The binder covered a broad surface of an AraC-type DNA-binding protein from Thalassobaculum, running from strands and loops to a set of helices, with nonpolar patches lying among many arginines.

Target sequence: MSHVSRRVGRRSADRSDLAVEPLQPGLQHAEPDYSVRSEKMSVPSHPMDGRSIFQDFASGISLHATDAIEMADIQSRATLQPGVSLLLLLEGAVDATVEGTAIQCNARRGPVGRIISVTRPTTLLRTSTRGRYVRKVTLRIPLAWFEERGCGDPASTQSRELATFLRTHNSVKEWEPSTGAVRSAEDLLARSADGGVLASIAGERDMLNMLADALSAFRDDEPRPMPRHLRSRDIVRAQTARELILRSLDDGLHLPDIAEQTGMSVSTLQRVFRDCFGQTVMEFARVRRLEMARDLLDRDGLSVGDVAQRAGYSSPANFATAFHRKFGYPPSQVKERARRAAIAETEQV

Starting minibinder, 92 residues with three helices: MSNFDIDFDSFDLERKEEFSDDLLGQSSWKLDWLEANAGEEYQEEVAEARKRLDAVTLAVFEQMMEDEIDPEALREAFSVAQEVSELYRRVR

Co-folded model of the target and the binder:
């Protein structure tokens, strides 16, 4: 009978700066050749700050849950054994590959899930990004678990899609977790590690609820829930916001006014804009203000300081740094570059 | 309540922006869901959480226009995100 161990999986980095030791001992138990690599020569002692929960079940299924902030830019490597990996992501993002196949998802528009089947030992590479907050649950279901239940045999399973998925190496399926599956994941993450037998039973219940929900995505005789889409109204609102931002660059951008005019709260405006255009309002406005500033420096007799103020910078030094980062040259060189271009054009006539 | 003791001074600007954008975006989505689905007994609490979220979203936005984010704004963003997540869990 497996004993549930719910511990924070932090360890001191090895002192040699050539650490090959697993940084999360429970993860090594479930994935025996787990290793961590950094772009630097050393591996940080605390790659995540927060909680990791590991639980092995008598069935052979293992669970790893995370509620933590990634503290380093690292790449971790593990070997997936034959079977199914189930990911339910509640918050944050996952950036991983399985034998070159990208497993990339984020929870910006609600919880998301992924189901991965491998038929042989397979390398998983995961990229951690410093500062990323992650709340997720991962199940590892051995292939034997499915074989004992006849799931791999089309003649004995109720789902031909599941049978095919289990036999197809490196198959990935998107899964939209139900409200019940999400609650089970949330309850598991909220539960105390030292809750005893009842906590162990609740953990198995929560694991089984998530597993059943994920497997129901393979029911041949029922429609699957459609992924959420951006609503047409949100797209129109975002496009309206984009135009308002462009008109407001010279007068100082006032986000509450744009939010009000588009019928959104400030926080909703930021989210919807990011979802529609792939960049934040701040990123968009910054780039456009710098482009406007370049045009002003080229055409008008305004000083760099005057242009910096119009672009919304209270510090000309900050403006110059941002301008140089964006364009590759300082704002003082705009007129000289325009003059050179004009001379080159005249010489061609 | 989160027990994370995050040293935001160790983050560069790109990390600060990514950290806040993730938290604020997910919180906004959760509040949209709560506004549409939570019972009337929750709506005052939801509205107050939205006000806090809007205030910190604006503060982060204004600071980013100067290419810096105050650690206090990041701590508030995290605190609001935790409050919204807990409310979301209680209702959902």
């Amino acid at each position: 009978m497996s004993h549930v161990s719910r511990r924070v999986g932090r360890r001191s980095a090895d002192r040699s700066d050539l650490a090959v030791e697993p940084l999360q001992p429970g993860l090594q138990h479930a994935e025996p050749d787990y290793s961590v690599r950094s772009e630097k020569m050393s591996v940080p002692s605390h790659p995540m700050d927060g909680r990791s929960i590991f639980q092995d079940f008598a069935s052979g299924i293992s669970l790893h849950a995370t509620d933590a902030i990634e503290m380093a830019d690292i790449q971790s490597r593990a070997t997936l054994q034959p079977g199914v990996s189930l990911l339910l992501l509640l918050e944050g993002a996952v950036d991983a590959t399985v034998e070159g196949t990208a497993i990339q998802c984020n929870a910006r528009r609600g919880p998301v899930g992924r189901i991965i089947s491998v038929t042989r030992p397979t390398t998983l590479l995961r990229t951690s990004t410093r500062g990323r907050y992650v709340r997720k649950v991962t199940l590892r279901i051995p292939l034997a678990w499915f074989e004992e239940r006849g799931c791999g045999d089309p003649a004995s399973t109720q789902s031909r899609e599941l049978a095919t998925f289990l036999r197809t190496h490196n198959s990935v399926k998107e899964w939209e977790p139900s409200t019940g599956a999400v609650r089970s994941a949330e309850d598991l993450l909220a539960r105390s590690a030292d809750g005893g037998v009842l906590a162990s039973i609740a953990g198995e219940r929560d694991m089984l609820n998530m597993l059943a929900d994920a497997l129901s995505a393979f029911r041949d005789d029922e429609p699957r829930p459609m992924p959420r889409h951006l609503r047409s109204r949100d797209i129109v609102r975002a496009q309206t916001a984009r135009e308002l931002i462009l008109r407001s660059l010279d007068d100082g951008l006032h986000l509450p006014d744009i939010a009000e005019q588009t019928g959104m709260s400030v926080s909703t405006l930021q989210r919807v804009f990011r979802d529609c255009f792939g960049q934040t309002v701040m990123e968009f406005a910054r780039v456009r203000r710098l482009e406007m500033a370049r045009d002003l420096l080229d055409r008008d007799g305004l000083s760099v300081g005057d242009v910096a103020q119009r672009a919304g910078y209270s510090s000309p030094a900050n403006f110059a740094t941002a301008f140089h980062r964006k364009f590759g040259y300082p704002p003082s060189q705009v007129k000289e570059r325009a003059r050179r271009a004009a001379i080159a054009e005249t010489e061609q006539v | 309540m989160s027990n994370f003791d995050i040293d935001f001074d160790s983050f560069d600007l790109e990390r600060k922006e990514e950290f806040s954008d993730d938290l604020l975006g997910q919180s906004s989505w959760k509040l949209d869901w709560l506004e549409a689905n939570a019972g009337e007994e929750y709506q005052e609490e939801v509205a107050e959480a939205r006000k806090r979220l809007d205030a910190v979203t604006l503060a982060v936005f204004e600071q980013m226009m100067e290419d810096e984010i105050d650690p206090e704004a990041l701590r508030e963003a995290f605190s609001v995100a935790q409050e919204v997540s807990e409310l979301y869990r209680r209702v959902r």

Nothing here was measured; all structures and outcomes were computed predictions. Each mutant was made from the incumbent, the best binder up to that point.

## Mutant 1: L58K

L58K lowered predicted affinity. In the binder's second helix, L58 had rested against target L255 and P256, a nonpolar patch probably ill suited to a charge. The lysine mutant could not be placed reliably.

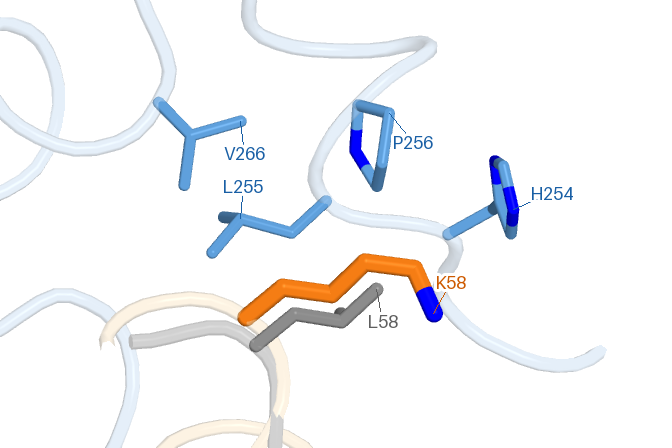
L58K near target L255 and P256, with the old side chain gray, the new one orange and target residues blue. In every panel, a dashed line is a polar contact in that particular model; the text goes by what most predictions agree on, which may be fewer bonds.

## Mutant 2: M65D

M65D scored far below the starting design. The methionine had lain against target R289. Aspartate might seem a natural partner for arginine, but no dependable complex emerged; perhaps it was too short to replace that packing.

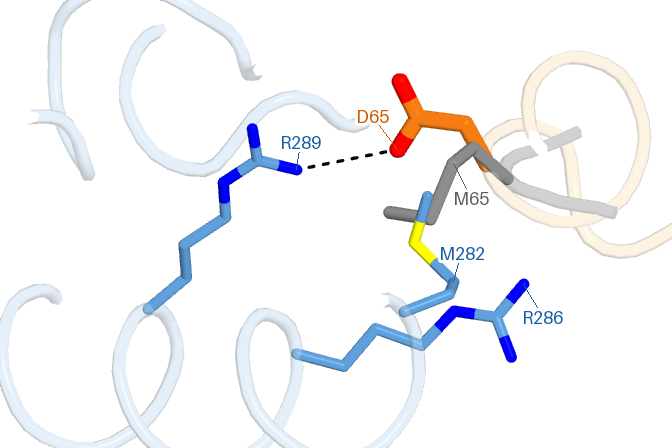
M65D beside target M282, R286 and R289.

## Mutant 3: D67M and R92L

Together, D67M and R92L were predicted to boost binding greatly, and both were kept. Binder loop residue 67 traded salt bridges with target R286 and R325 for packing against both arginines and A322. At the binder's C-terminus, leucine lay against target T179, V182 and R183. Nonpolar contact may have suited both sites, though neither change was tested alone.

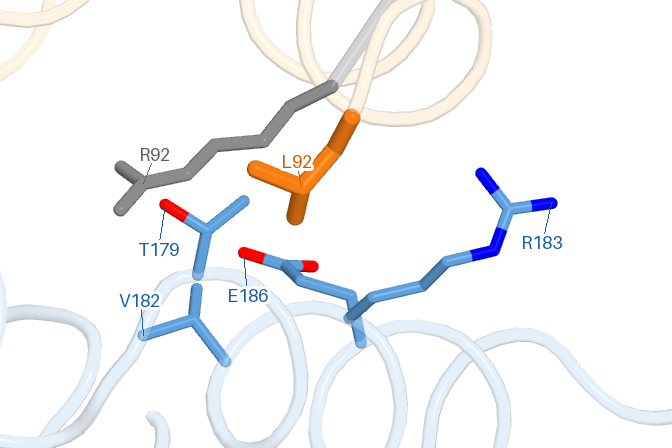
R92L among target T179, V182, R183 and E186.

## Mutant 4: L58F, F61Y and E68R

L58F, F61Y and E68R scored about level with the incumbent and were not adopted. Binder F58 still met target L255 and P256, while Y61 retained target L255 and M282 but lost L253 and V281. Binder R68 found no stable partner. The patch apparently tolerated larger residues without rewarding them.

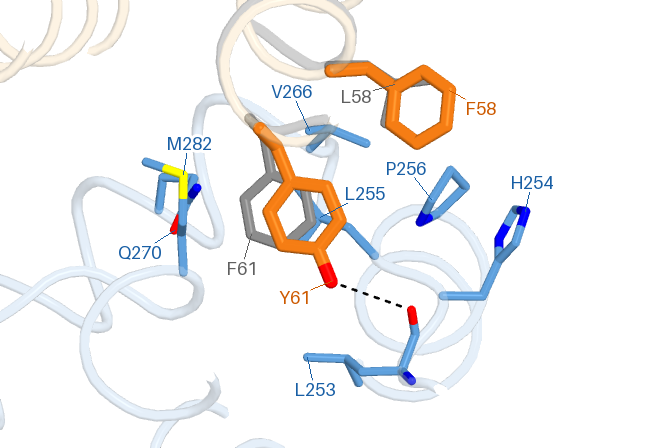
F61Y and L58F near target L253, L255, P256 and M282.

## Mutant 5: D22Y and M67T

Predicted affinity was lower with D22Y and M67T. Tyrosine replaced a salt bridge to target R108 with packing against A93, N106 and R108. Threonine, shorter than methionine, lost target R286 and A322 and only grazed N318 and R325. Either loss could have mattered.

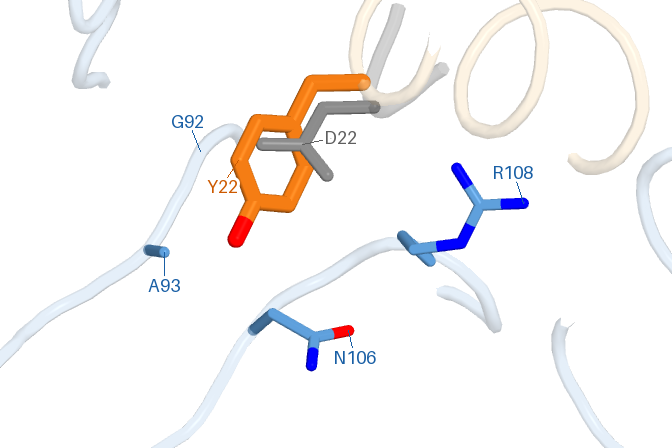
D22Y beside target A93, N106 and R108.

## Mutant 6: F11Y, E18T and W29F

The combination of F11Y, E18T and W29F was predicted to diminish binding. Binder residue 11 still touched target G131, and residue 18 stayed peripheral. The likeliest cost lay at position 29 in the first helix: phenylalanine, smaller and lacking tryptophan's ring NH, lost a hydrogen bond to the target's R109 backbone and contact with P111 and R271.

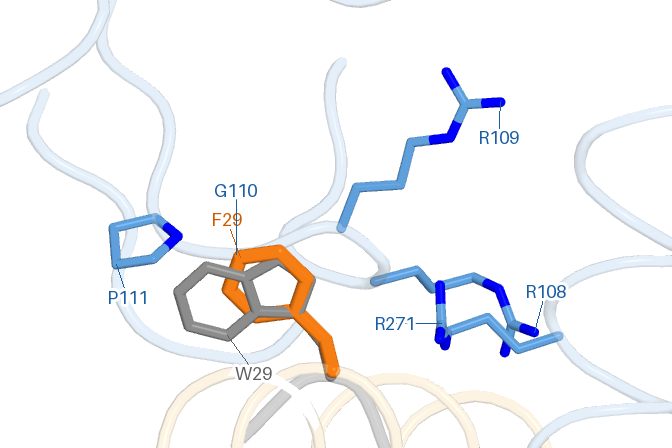
W29F near target R109, G110, P111 and R271.

## Mutant 7: Q26H

Q26H scored above the incumbent and replaced it. Glutamine had hydrogen-bonded to the backbone of target G92. Histidine bonded instead to the backbones of target L90 and A107 while staying against E91, suggesting that its rigid ring bridged this site better.

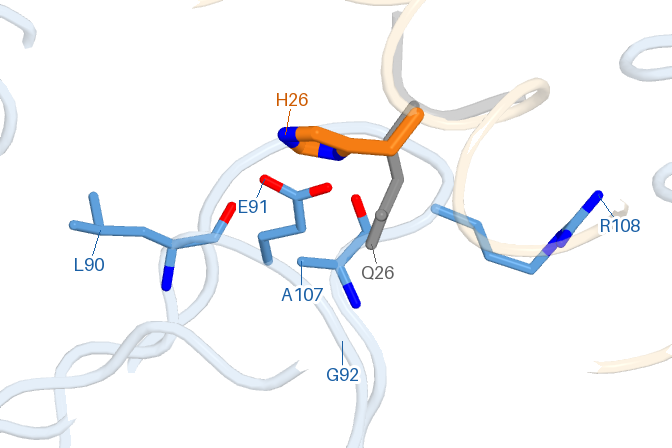
Q26H among target L90, E91, G92 and A107.

## Mutant 8: D54T and S85A

D54T with S85A gave lower predicted affinity. Binder D54 had touched target V266 and hydrogen-bonded to both the backbone and side chain of S267, which threonine merely brushed. Binder S85 had little contact to lose, making position 54 the more plausible cause.

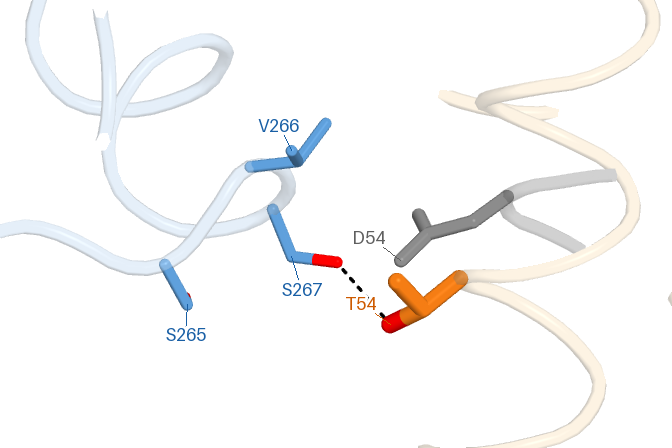
D54T beside target S265, V266 and S267.

## Mutant 9: S28T and F78Y

S28T and F78Y left predicted affinity essentially unchanged, and the incumbent stayed. Threonine remained against target S267 and R271 but lost the hydrogen bond to R271, while tyrosine gave up target I69 and Y133. New salt bridges elsewhere may have compensated.

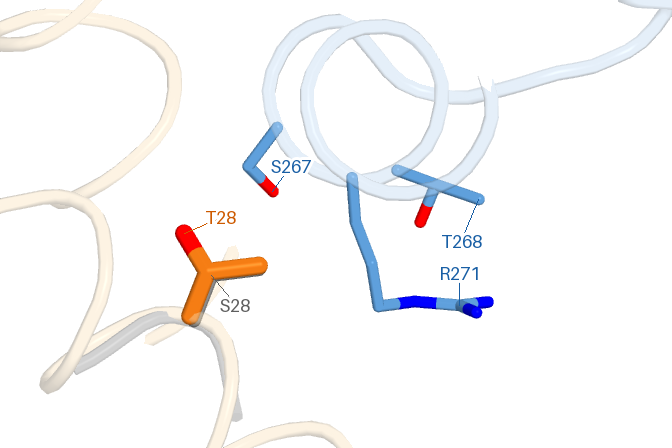
S28T near target S267, T268 and R271.

## Mutant 10: I6T, L34M and M67Y

Predicted affinity was higher with I6T, L34M and M67Y, and all were carried forward. Binder T6 kept contact with target I69, reached M71 and hydrogen-bonded to D49. Binder Y67 retained target R286 and A322, adding packing and a hydrogen bond with Y313. Binder residue 34 stayed off the interface. The new hydroxyl groups may have helped, but their contributions could not be separated.

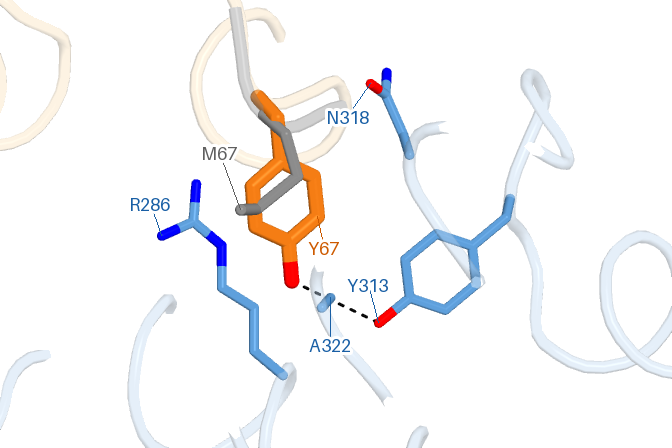
M67Y among target R286, Y313, N318 and A322.

## Mutant 11: F19N, D21N and Y88K

F19N, D21N and Y88K were predicted to diminish binding sharply. Binder residue 19 left target I69 for G131, residue 21 lost its salt bridge to target R274, and residue 88 no longer lay against target V182 and E186. Losing aromatic packing and a charge pair at once probably compounded the cost.

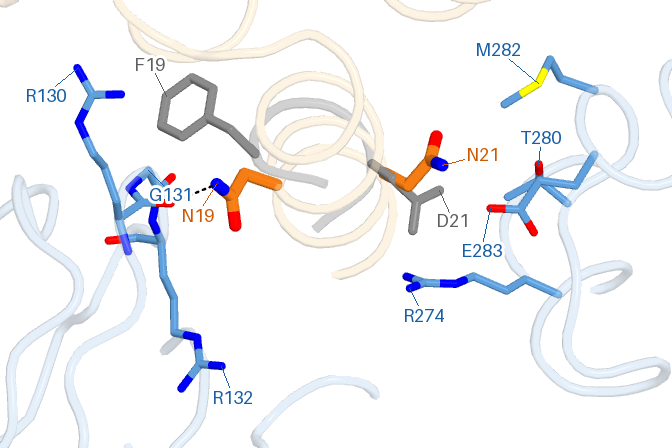
D21N and F19N near target G131, R274 and T280.

## Mutant 12: M65E and Y67M

M65E plus Y67M scored on a par with the incumbent, which was retained. Glutamate lost target R289 but kept M282 and hydrogen-bonded to the L253 backbone; methionine at 67 touched only target N318. Charge alone thus seemed unlikely to explain M65D, and tyrosine at 67 appeared dispensable in this pairing.

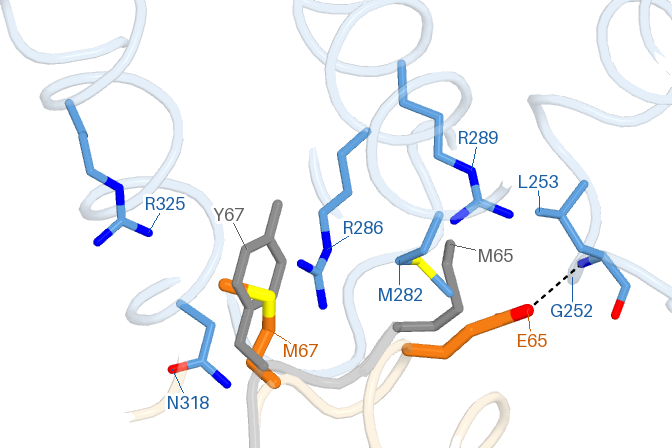
M65E and Y67M near target L253, M282, R289 and N318.

## Mutant 13: L53R

L53R made predicted affinity far lower. Leucine had sat against target S267, as had its binder neighbors D54 and T57. A long, charged side chain may have disrupted this close fit, but the modelled complex was too uncertain to tell.

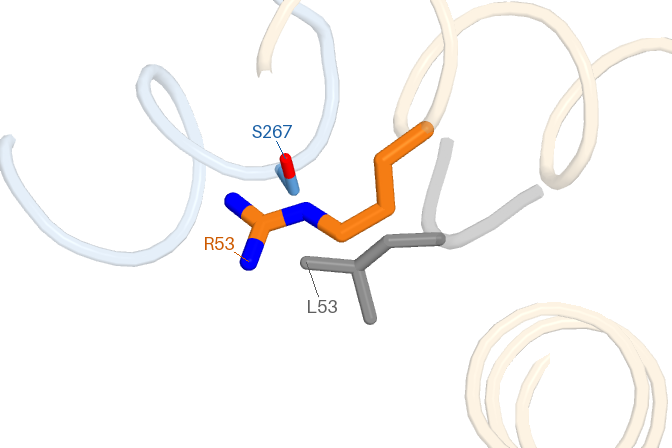
L53R beside target S267, with the mutant laid onto the earlier design's pose.

## Mutant 14: F4D, D5L and R89F

The mutant carrying F4D, D5L and R89F scored below the incumbent. Binder F4 had nestled among target D49, G50, D67, A68, I69 and Y133, and the backbone of binder D5 had bonded to target D49. Neither replacement held a contact. Binder F89 still lay against target E186 and A190 but could not form arginine's salt bridge to D187. Releasing the N-terminal loop was plausibly the larger loss.

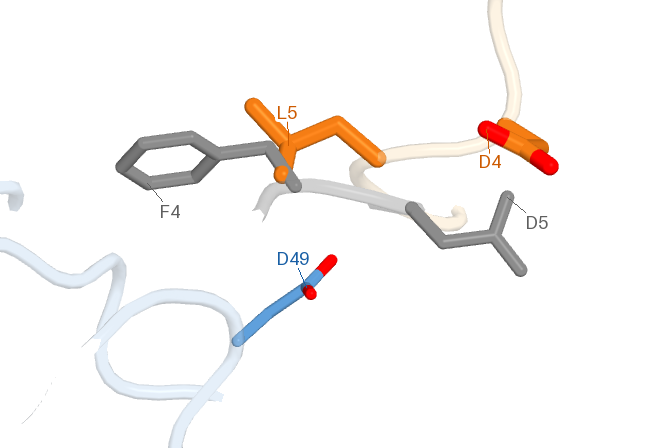
F4D and D5L near target D49, with the old binder laid onto the new pose.

## Mutant 15: F8V, D22N and D32L

With F8V, D22N and D32L, predicted affinity was much lower. Binder residue 8 remained marginal, but the first helix lost salt bridges from D22 to target R274 and from D32 to target R271. Asparagine hydrogen-bonded to target R108 instead, and leucine found no partner. Weaker charge pairing was a likely cause, although binder F4 also lost some packing.

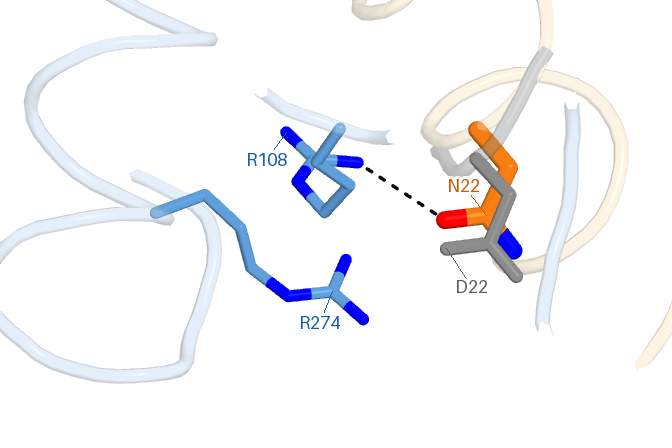
D22N near target R108 and R274.

## The resulting design and its lessons

Mutant 10 was the best design, scoring far above the start and carrying I6T, Q26H, L34M, D67Y and R92L.

Final sequence: MSNFDTDFDSFDLERKEEFSDDLLGHSSWKLDWMEANAGEEYQEEVAEARKRLDAVTLAVFEQMMEYEIDPEALREAFSVAQEVSELYRRVL

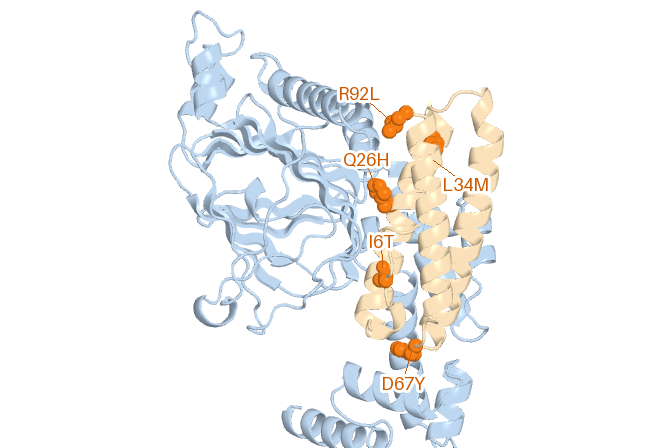
The final complex, with the target pale blue, the binder pale orange and side chains that differ from the start as orange spheres.

The predictions favored nonpolar side chains at binder positions 58 and 61, over the target patch around L255, with leucine at 53 and aspartate at 54 beside target S267. In the first helix, they favored histidine at 26 and tryptophan at 29 for bonding to the target backbone, and acids at 21, 22 and 32 facing target R274 and R271. Elsewhere on the binder, the preferred set was phenylalanine at 4, threonine at 6, methionine or tyrosine at 67, tyrosine at 88 and leucine at 92. Among the gains, only Q26H was isolated.

The predictions argued against a positive charge at binder position 53 or 58, aspartate at 65, and combinations that stripped away aromatic contacts or the first helix's salt bridges.